The target is a STAS/SEC14 domain-containing protein from Bacteroidota, and the sequence shown may be only one domain of it: MKNNLLYKIKKDSKGDYLYIKSDDIITLESKINLLESFKNNKALPRNLRIFDSAGSSKLSFTLSGVRELMKKATEVTEEFDSIKYAIILNTALYVAYVIFAETITANSKFSIKVFSTLKAAKIWLEK
The binder is a nanobody (VHH) of 113 residues, and the starting design was: QVQLQESGGGLVQPGGSLRLSCAASGTTFSILAQGWYRQAPGKERELVASIILGDLTDYAESVEGRFTISRDNVKNTLYLQMNSLKPEDTAMYYCRDMVTKSWGQGTQVTVSS

Predicted complex (target, then binder):
């Protein structure tokens, strides 16, 4: 359990955002734990911005796991005005997983997008 | 710009089967992700089946075990095999490329005795 290493708080011109340093293998449990850490956390901005640098990390769960994770994400996001989650991934399979996630959350306050570069992700987060 | 055309809908009795097709033209389907949605009267469009990289599949709980999505890259066609159809499956069915966000015009499926 790595509760103390879930994220770092960083700043840019728009205020605080969360930086996540992903492990080589990303588990469903690790992402559920991250989302649980947002509940009842009044220190976080109500327009939460998250940058997840996963790169070539593997996702150790299925599309069914992605659906479960997105259900949790939308539930947690009810406490917020919005959550924007930018993830850097370069493996075609996992890029496709994030596109699926984006599709099933399209009408919610939780937004997720995949990027290949830091610059593109940061631009999206600052919108 | 990909253009999508669904076909294969119709009237069928409960317990019956239908196979929907979605032909893509203009360009091919993206390599990453496609899906089938349905919309019953007065309801929002819902995703019922997804296919990732032409291989990995996901289904809504209401259709799991009864519907099968597949993609034929040679024919540039997406399929939905629907078995053990129920009246609740009555809807307009649409295919979609999740990358280009293109929609087809839809094909009606009606399940009634």
């Amino acid at each position: 359990m790595k509760n103390n290493l879930l994220y770092k708080i960083k700043k840019d011109s728009k205020g605080d955002y969360l930086y996540i340093k992903s492990d080589d293998i990303i588990t469903l449990e690790s992402k559920i734990n991250l989302l649980e850490s947002f509940k009842n956390n009044k220190a976080l901005p109500r327009n939460l911005r998250i940058f997840d640098s996963a790169g070539s990390s593997k996702l150790s769960f299925t599309l069914s796991g992605v659906r479960e994770l997105m259900k949790k994400a939308t539930e947690v996001t009810e406490e917020f005005d919005s959550i924007k989650y930018a993830i850097i991934l370069n493996t075609a399979l996992y890029v496709a997983y994030v596109i699926f996630a984006e599709t099933i959350t399209a009408n919610s306050k939780f937004s997720i997008k995949v990027f290949s570069t830091l610059k593109a992700a940061k631009i999206w987060l600052e919108k | 710009q990909v253009q999508l055309q669904e076909s294969g809908g119709g009237l069928v009795q409960p317990g019956g089967s239908l196979r929907l097709s979605c032909a893509a033209s203009g360009t091919t389907f993206s390599i990453l992700a496609q899906g089938w949605y349905r919309q019953a009267p007065g309801k929002e469009r819902e995703l019922v089946a997804s296919i990732i990289l032409g291989d990995l599949t996901d289904y809504a709980e209401s259709v799991e075990g009864r519907f099968t999505i597949s993609r034929d890259n040679v024919k540039n066609t997406l399929y939905l095999q629907m078995n053990s159809l129920k009246p609740e499956d009555t809807a307009m069915y649409y295919c979609r490329d999740m990358v280009t966000k293109s929609w087809g015009q839809g094909t009606q499926v009606t399940v009634s005795s």

Residues in both chains are numbered sequentially along the sequences shown, not by an antibody scheme. The site lies on helices of the target. Much of it is nonpolar: Leu63, Ala92, Leu93, Val95, Ala96, Ile99 and Ile104, with the aromatic residues Tyr97 and Phe100 among them. Arg67 supplies a positive charge, Glu102 a negative one, and Thr103 a small polar side chain.

The starting nanobody met this surface with all three of its loops. In CDR1, its Leu32 rested against the target's Ala96. In CDR2, Ser50 touched Phe100, Ile52 sat against Leu63 and Ala96, and Leu53 covered Leu93, while Asp58 contacted Leu63 and Phe100 and formed a salt bridge with Arg67. In CDR3, Met98 lay against Thr103, and Lys101 paired with Glu102. Both the structures and the outcomes described here come from computation: models generated the interfaces, and the predicted effects on binding were scored from those, with nothing measured in a laboratory.

The first variant carried the edit Leu53Tyr, in CDR2 of the binder. It was a much better predicted binder than the starting design and became the baseline. Leu53 had touched only the target's Leu93; Tyr53 kept that contact and added Ala92. The neighboring Ile52 also gained contact with Tyr97. A likely reason for the gain is that the larger side chain covered more of this nonpolar patch.

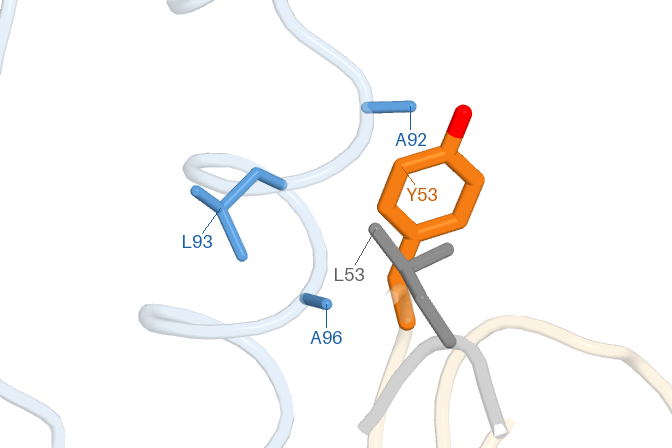
Leu53Tyr in the binder, with the old side chain in gray, the new one in orange and the target's Ala92, Leu93 and Ala96 in blue. Here and below, any dashes link polar atoms that lie close in one sampled model; only those that persist from model to model count as bonds in the text.

Next to that position, the edit Ile52Phe was made on the new baseline. The modelled interaction got far weaker, and Ile52 was kept. In the baseline, Ile52 lay against the target's Leu63, Ala96 and Tyr97. With Phe52, the model gave no trustworthy placement of the binder, so there are no new contacts to compare. Phenylalanine is also nonpolar, so polarity cannot be the problem; its greater bulk may not have fitted in a place already in contact with three target residues.

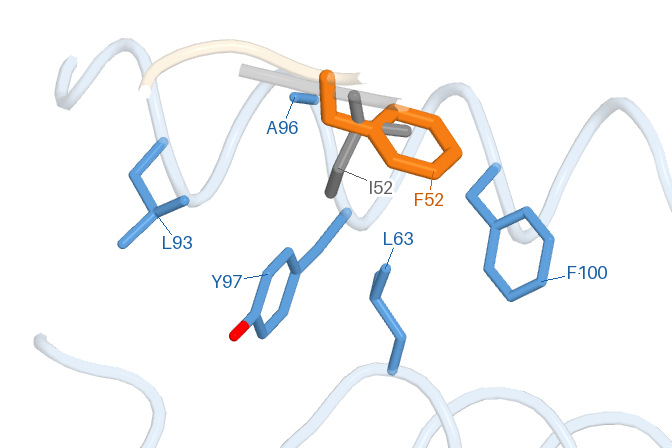
Ile52Phe in the binder, shown with the target's Leu63, Leu93, Ala96, Tyr97 and Phe100.

The edit Leu56Gln tested a polar side chain farther along CDR2. The calculation saw essentially no difference, so the baseline stayed as it was. Leu56 had made only slight contact with the target's Leu63, Leu93 and Tyr97. Gln56 rested more firmly on Leu63, and its side chain hydrogen-bonded to the backbone of Leu63 and to Tyr97. These new polar contacts brought no predicted gain, perhaps because they only made up for the nonpolar surface given up with leucine.

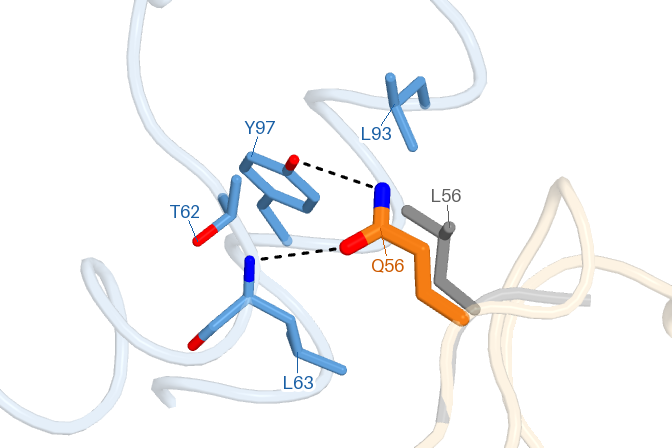
Leu56Gln in the binder, shown with the target's Thr62, Leu63, Leu93 and Tyr97.

The edit Tyr53Arg returned to the position changed first. It was strongly disfavored by the calculation, and Tyr53 remained. The tyrosine had covered the target's Ala92 and Leu93; for the arginine, the modelled complex was too uncertain to show what replaced those contacts. A plausible reason for the loss is that a positive charge was set against a nonpolar patch, which offers it no partner.

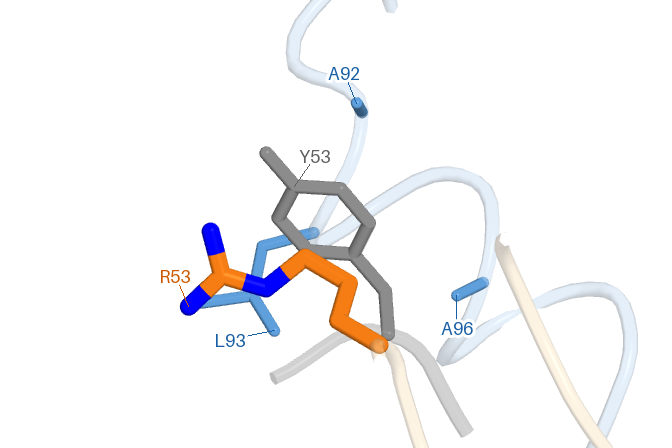
Tyr53Arg in the binder, shown with the target's Ala92, Leu93 and Ala96.

At the far end of CDR2, the edit Asp58Asn removed a negative charge while hardly changing the size of the side chain. This variant scored below the baseline, which therefore kept Asp58. The aspartate had touched the target's Leu63 and Phe100 and held a salt bridge with Arg67. Asn58 kept both of those contacts and formed hydrogen bonds with Ser64 and Arg67, but an uncharged side chain cannot form a salt bridge. Losing that charge pairing probably accounts for the predicted loss, since the rest of the contact was largely preserved.

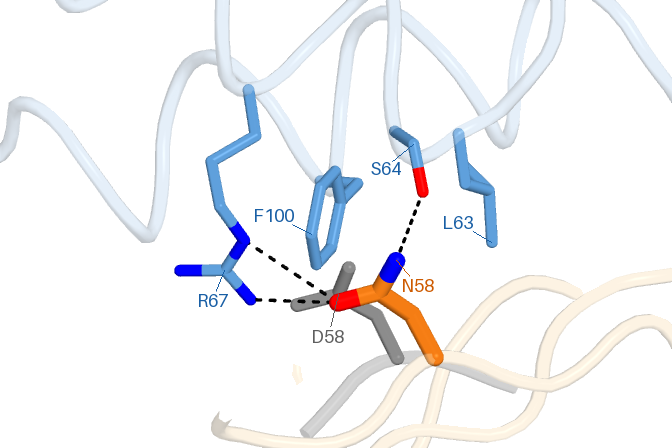
Asp58Asn in the binder, shown with the target's Leu63, Ser64, Arg67 and Phe100.

The edit Lys101Gly, in CDR3, took away a whole side chain and its positive charge. A predicted loss followed, and Lys101 was retained. The lysine had formed a salt bridge with the target's Glu102, whereas Gly101 made no lasting contact with the target. The missing charge pair is the simplest explanation, though glycine also removes all of the side chain's bulk.

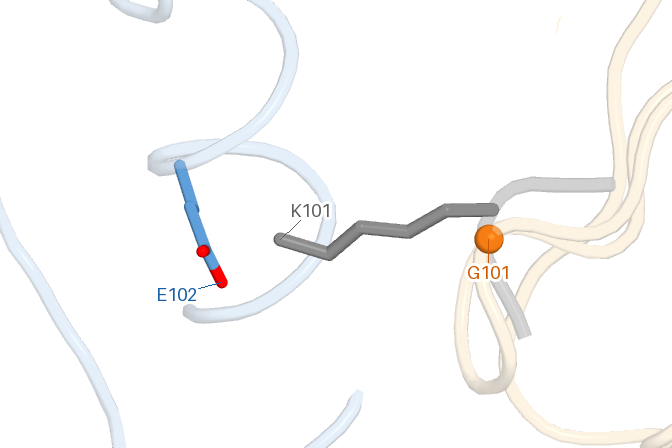
Lys101Gly in the binder, shown with the target's Glu102.

Position 53 was then given a small, rigid residue by the edit Tyr53Pro. The variant was a far poorer predicted binder, and the baseline did not change. Tyr53 had spanned the target's Ala92 and Leu93, but the model could not place the proline version with any confidence. Proline is nonpolar, so this was not a clash of polarity; it is smaller than tyrosine and restricts the backbone, and either property could have contributed.

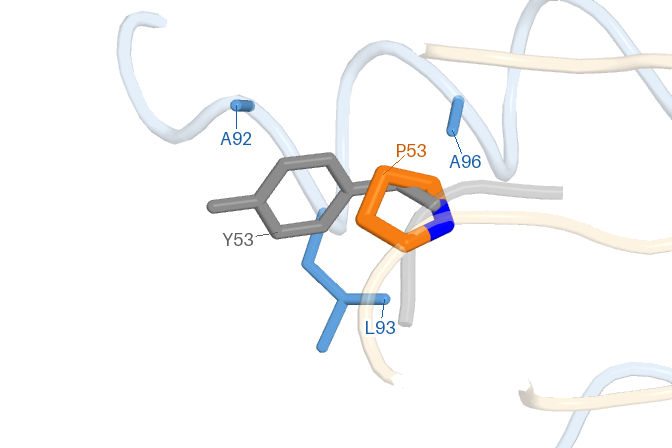
Tyr53Pro in the binder, shown with the target's Ala92, Leu93 and Ala96.

The edit Thr57Gly changed a CDR2 residue at the margin of the interface. The modelled interaction became much weaker, and Thr57 stayed. That threonine had only grazed the target's Leu63, and the glycine variant yielded no reliable pose. So small a contact does not explain so large a predicted loss. Glycine makes a backbone more flexible, so an effect on the loop itself is possible, but the contacts do not show one.

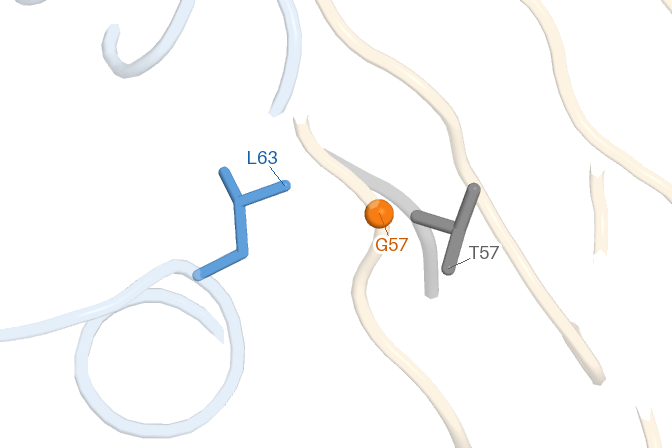
Thr57Gly in the binder, shown with the target's Leu63.

In CDR3, the edit Met98Phe exchanged one large nonpolar side chain for another, this time aromatic. It was favored by the calculation and carried forward, so the baseline now held Tyr53 and Phe98. Both Met98 and Phe98 lay against the target's Thr103, so the listed contacts do not account for the gain. The aromatic ring may simply have filled the space better.

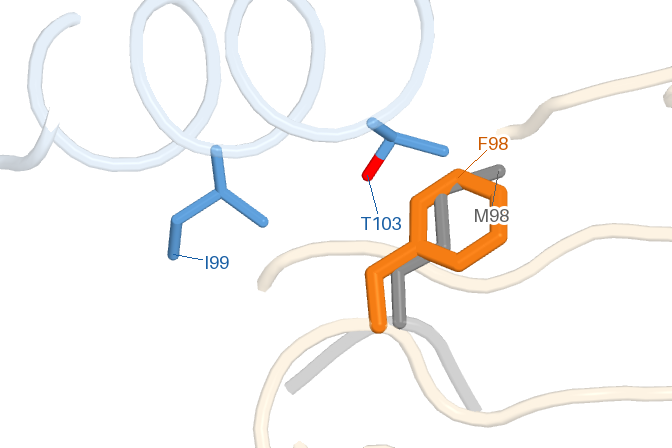
Met98Phe in the binder, shown with the target's Ile99 and Thr103.

The edit Phe98Val kept the position nonpolar but made the side chain much smaller. The variant scored far below the baseline, and Phe98 was kept. The phenylalanine's contact with the target's Thr103 could not be compared with a new one, because the valine variant had no dependable modelled pose. The loss of size is the likeliest cause, as valine is just as nonpolar in character.

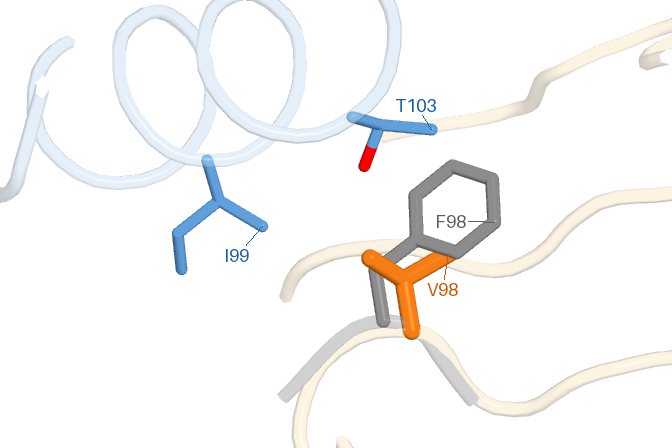
Phe98Val in the binder, shown with the target's Ile99 and Thr103.

The edit Tyr53Ile asked whether position 53 needed an aromatic ring. The prediction was level with the baseline, and Tyr53 was left in place. Ile53 touched the same two target residues, Ala92 and Leu93. It seems that a nonpolar side chain able to cover both can serve here without a ring.

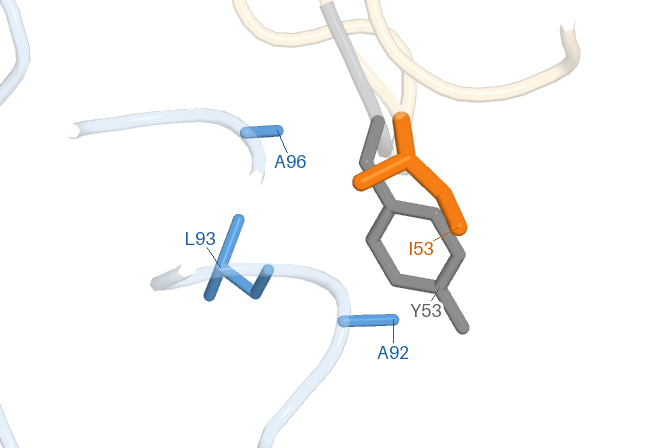
Tyr53Ile in the binder, shown with the target's Ala92, Leu93 and Ala96.

The edit Tyr53Arg was then repeated, now with Phe98 in the background. Again the predicted loss was large, and the baseline held. This time the contacts could be read: Arg53 still lay against the target's Leu93 but no longer met Ala92, and the neighboring Ile52 lost its contact with Tyr97. This fits the earlier inference that a charged side chain is poorly suited to the nonpolar patch.

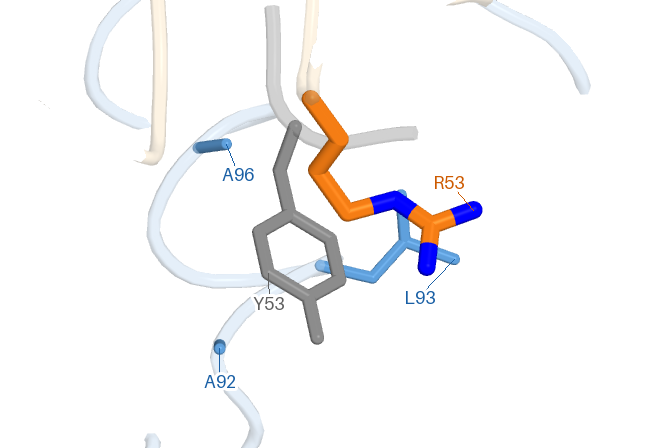
Tyr53Arg in the binder carrying Phe98, shown with the target's Ala92, Leu93 and Ala96.

The edit Phe98Ile offered CDR3 a branched nonpolar side chain, larger than valine but smaller than phenylalanine. The modelled interaction was much weaker, so Phe98 stayed. Where the phenylalanine had rested on the target's Thr103, Ile98 only skimmed Thr103 and Ile99. As with valine, being nonpolar was apparently not enough, and the smaller side chain probably filled the space poorly.

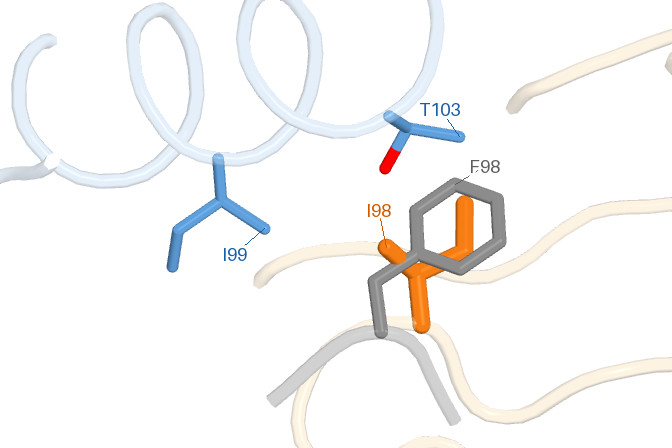
Phe98Ile in the binder, shown with the target's Ile99 and Thr103.

At the start of CDR2, the edit Ser50Gly removed a small polar side chain. The variant was a poorer predicted binder, and Ser50 was retained. The serine had touched the target's Phe100; Gly50 had no stable contact, although the binder's Leu47 moved into contact with Phe100. That substitute evidently did not make up the difference, which suggests that even a small side chain is useful here.

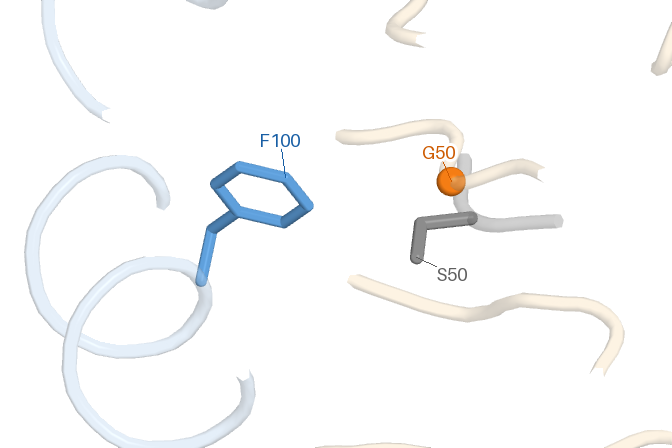
Ser50Gly in the binder, shown with the target's Phe100.

The edit Leu32Tyr brought an aromatic residue into CDR1. It scored above the baseline and was carried forward, joining Tyr53 and Phe98. In that baseline, Leu32 had rested on the target's Ala92, Ala96 and Ile99. Tyr32 kept all three and added Val95. The gain is plausibly due to the larger side chain covering more of the nonpolar helix surface.

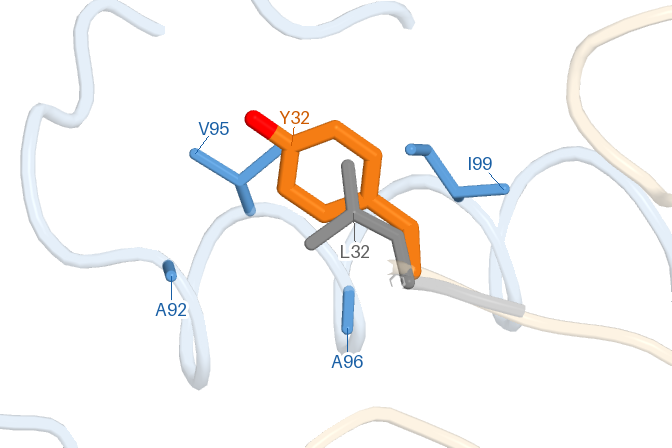
Leu32Tyr in the binder, shown with the target's Ala92, Val95, Ala96 and Ile99.

The edit Ser50Glu put a longer, negatively charged side chain where the small serine had been. It was heavily disfavored by the calculation, and the baseline kept Ser50. The serine had sat against the target's Phe100, while the glutamate variant gave no pose firm enough to interpret. Extra size and a charge facing an aromatic, nonpolar neighbor are both possible causes, and this edit cannot separate them.

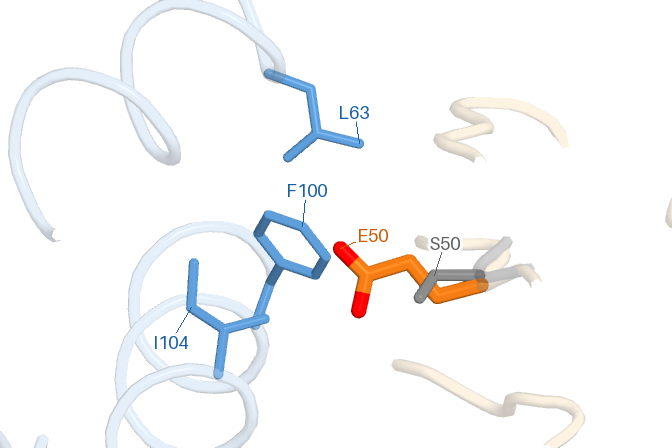
Ser50Glu in the binder, with the variant laid onto the earlier design's pose and the target's Leu63, Phe100 and Ile104 shown.

The best design overall was therefore the baseline with Leu32Tyr/Leu53Tyr/Met98Phe, a far better predicted binder than the starting nanobody: QVQLQESGGGLVQPGGSLRLSCAASGTTFSIYAQGWYRQAPGKERELVASIIYGDLTDYAESVEGRFTISRDNVKNTLYLQMNSLKPEDTAMYYCRDFVTKSWGQGTQVTVSS

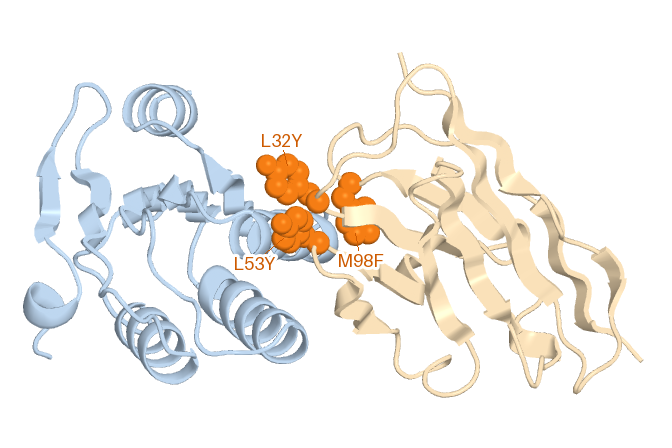
The whole final complex, with the target in pale blue, the binder in pale orange and the side chains that differ from the starting design as orange spheres.

For this target, the predictions favor a binder that covers the nonpolar helix surface broadly and places its charges only where they meet a partner. At position 53, they favor a nonpolar or aromatic side chain that reaches both Ala92 and Leu93: tyrosine and isoleucine were equivalent, while arginine and proline fared badly. Position 32 favored tyrosine over leucine, against Ala92, Val95, Ala96 and Ile99. Position 98 favored phenylalanine, with methionine behind it and the smaller valine and isoleucine much worse. Ile52 is best left alone, since phenylalanine was the only replacement tried and it was strongly disfavored.

The charged positions call for exact matches: Asp58 for Arg67, and Lys101 for Glu102. Position 50, beside Phe100, favors a small side chain such as serine, with neither glycine nor glutamate an adequate substitute. Position 56 tolerated both leucine and glutamine. Thr57 is worth keeping, although its contacts do not say why. What to avoid, on these predictions, is an unpaired charge on the nonpolar patch, a lost salt bridge, or a side chain too small to fill its place.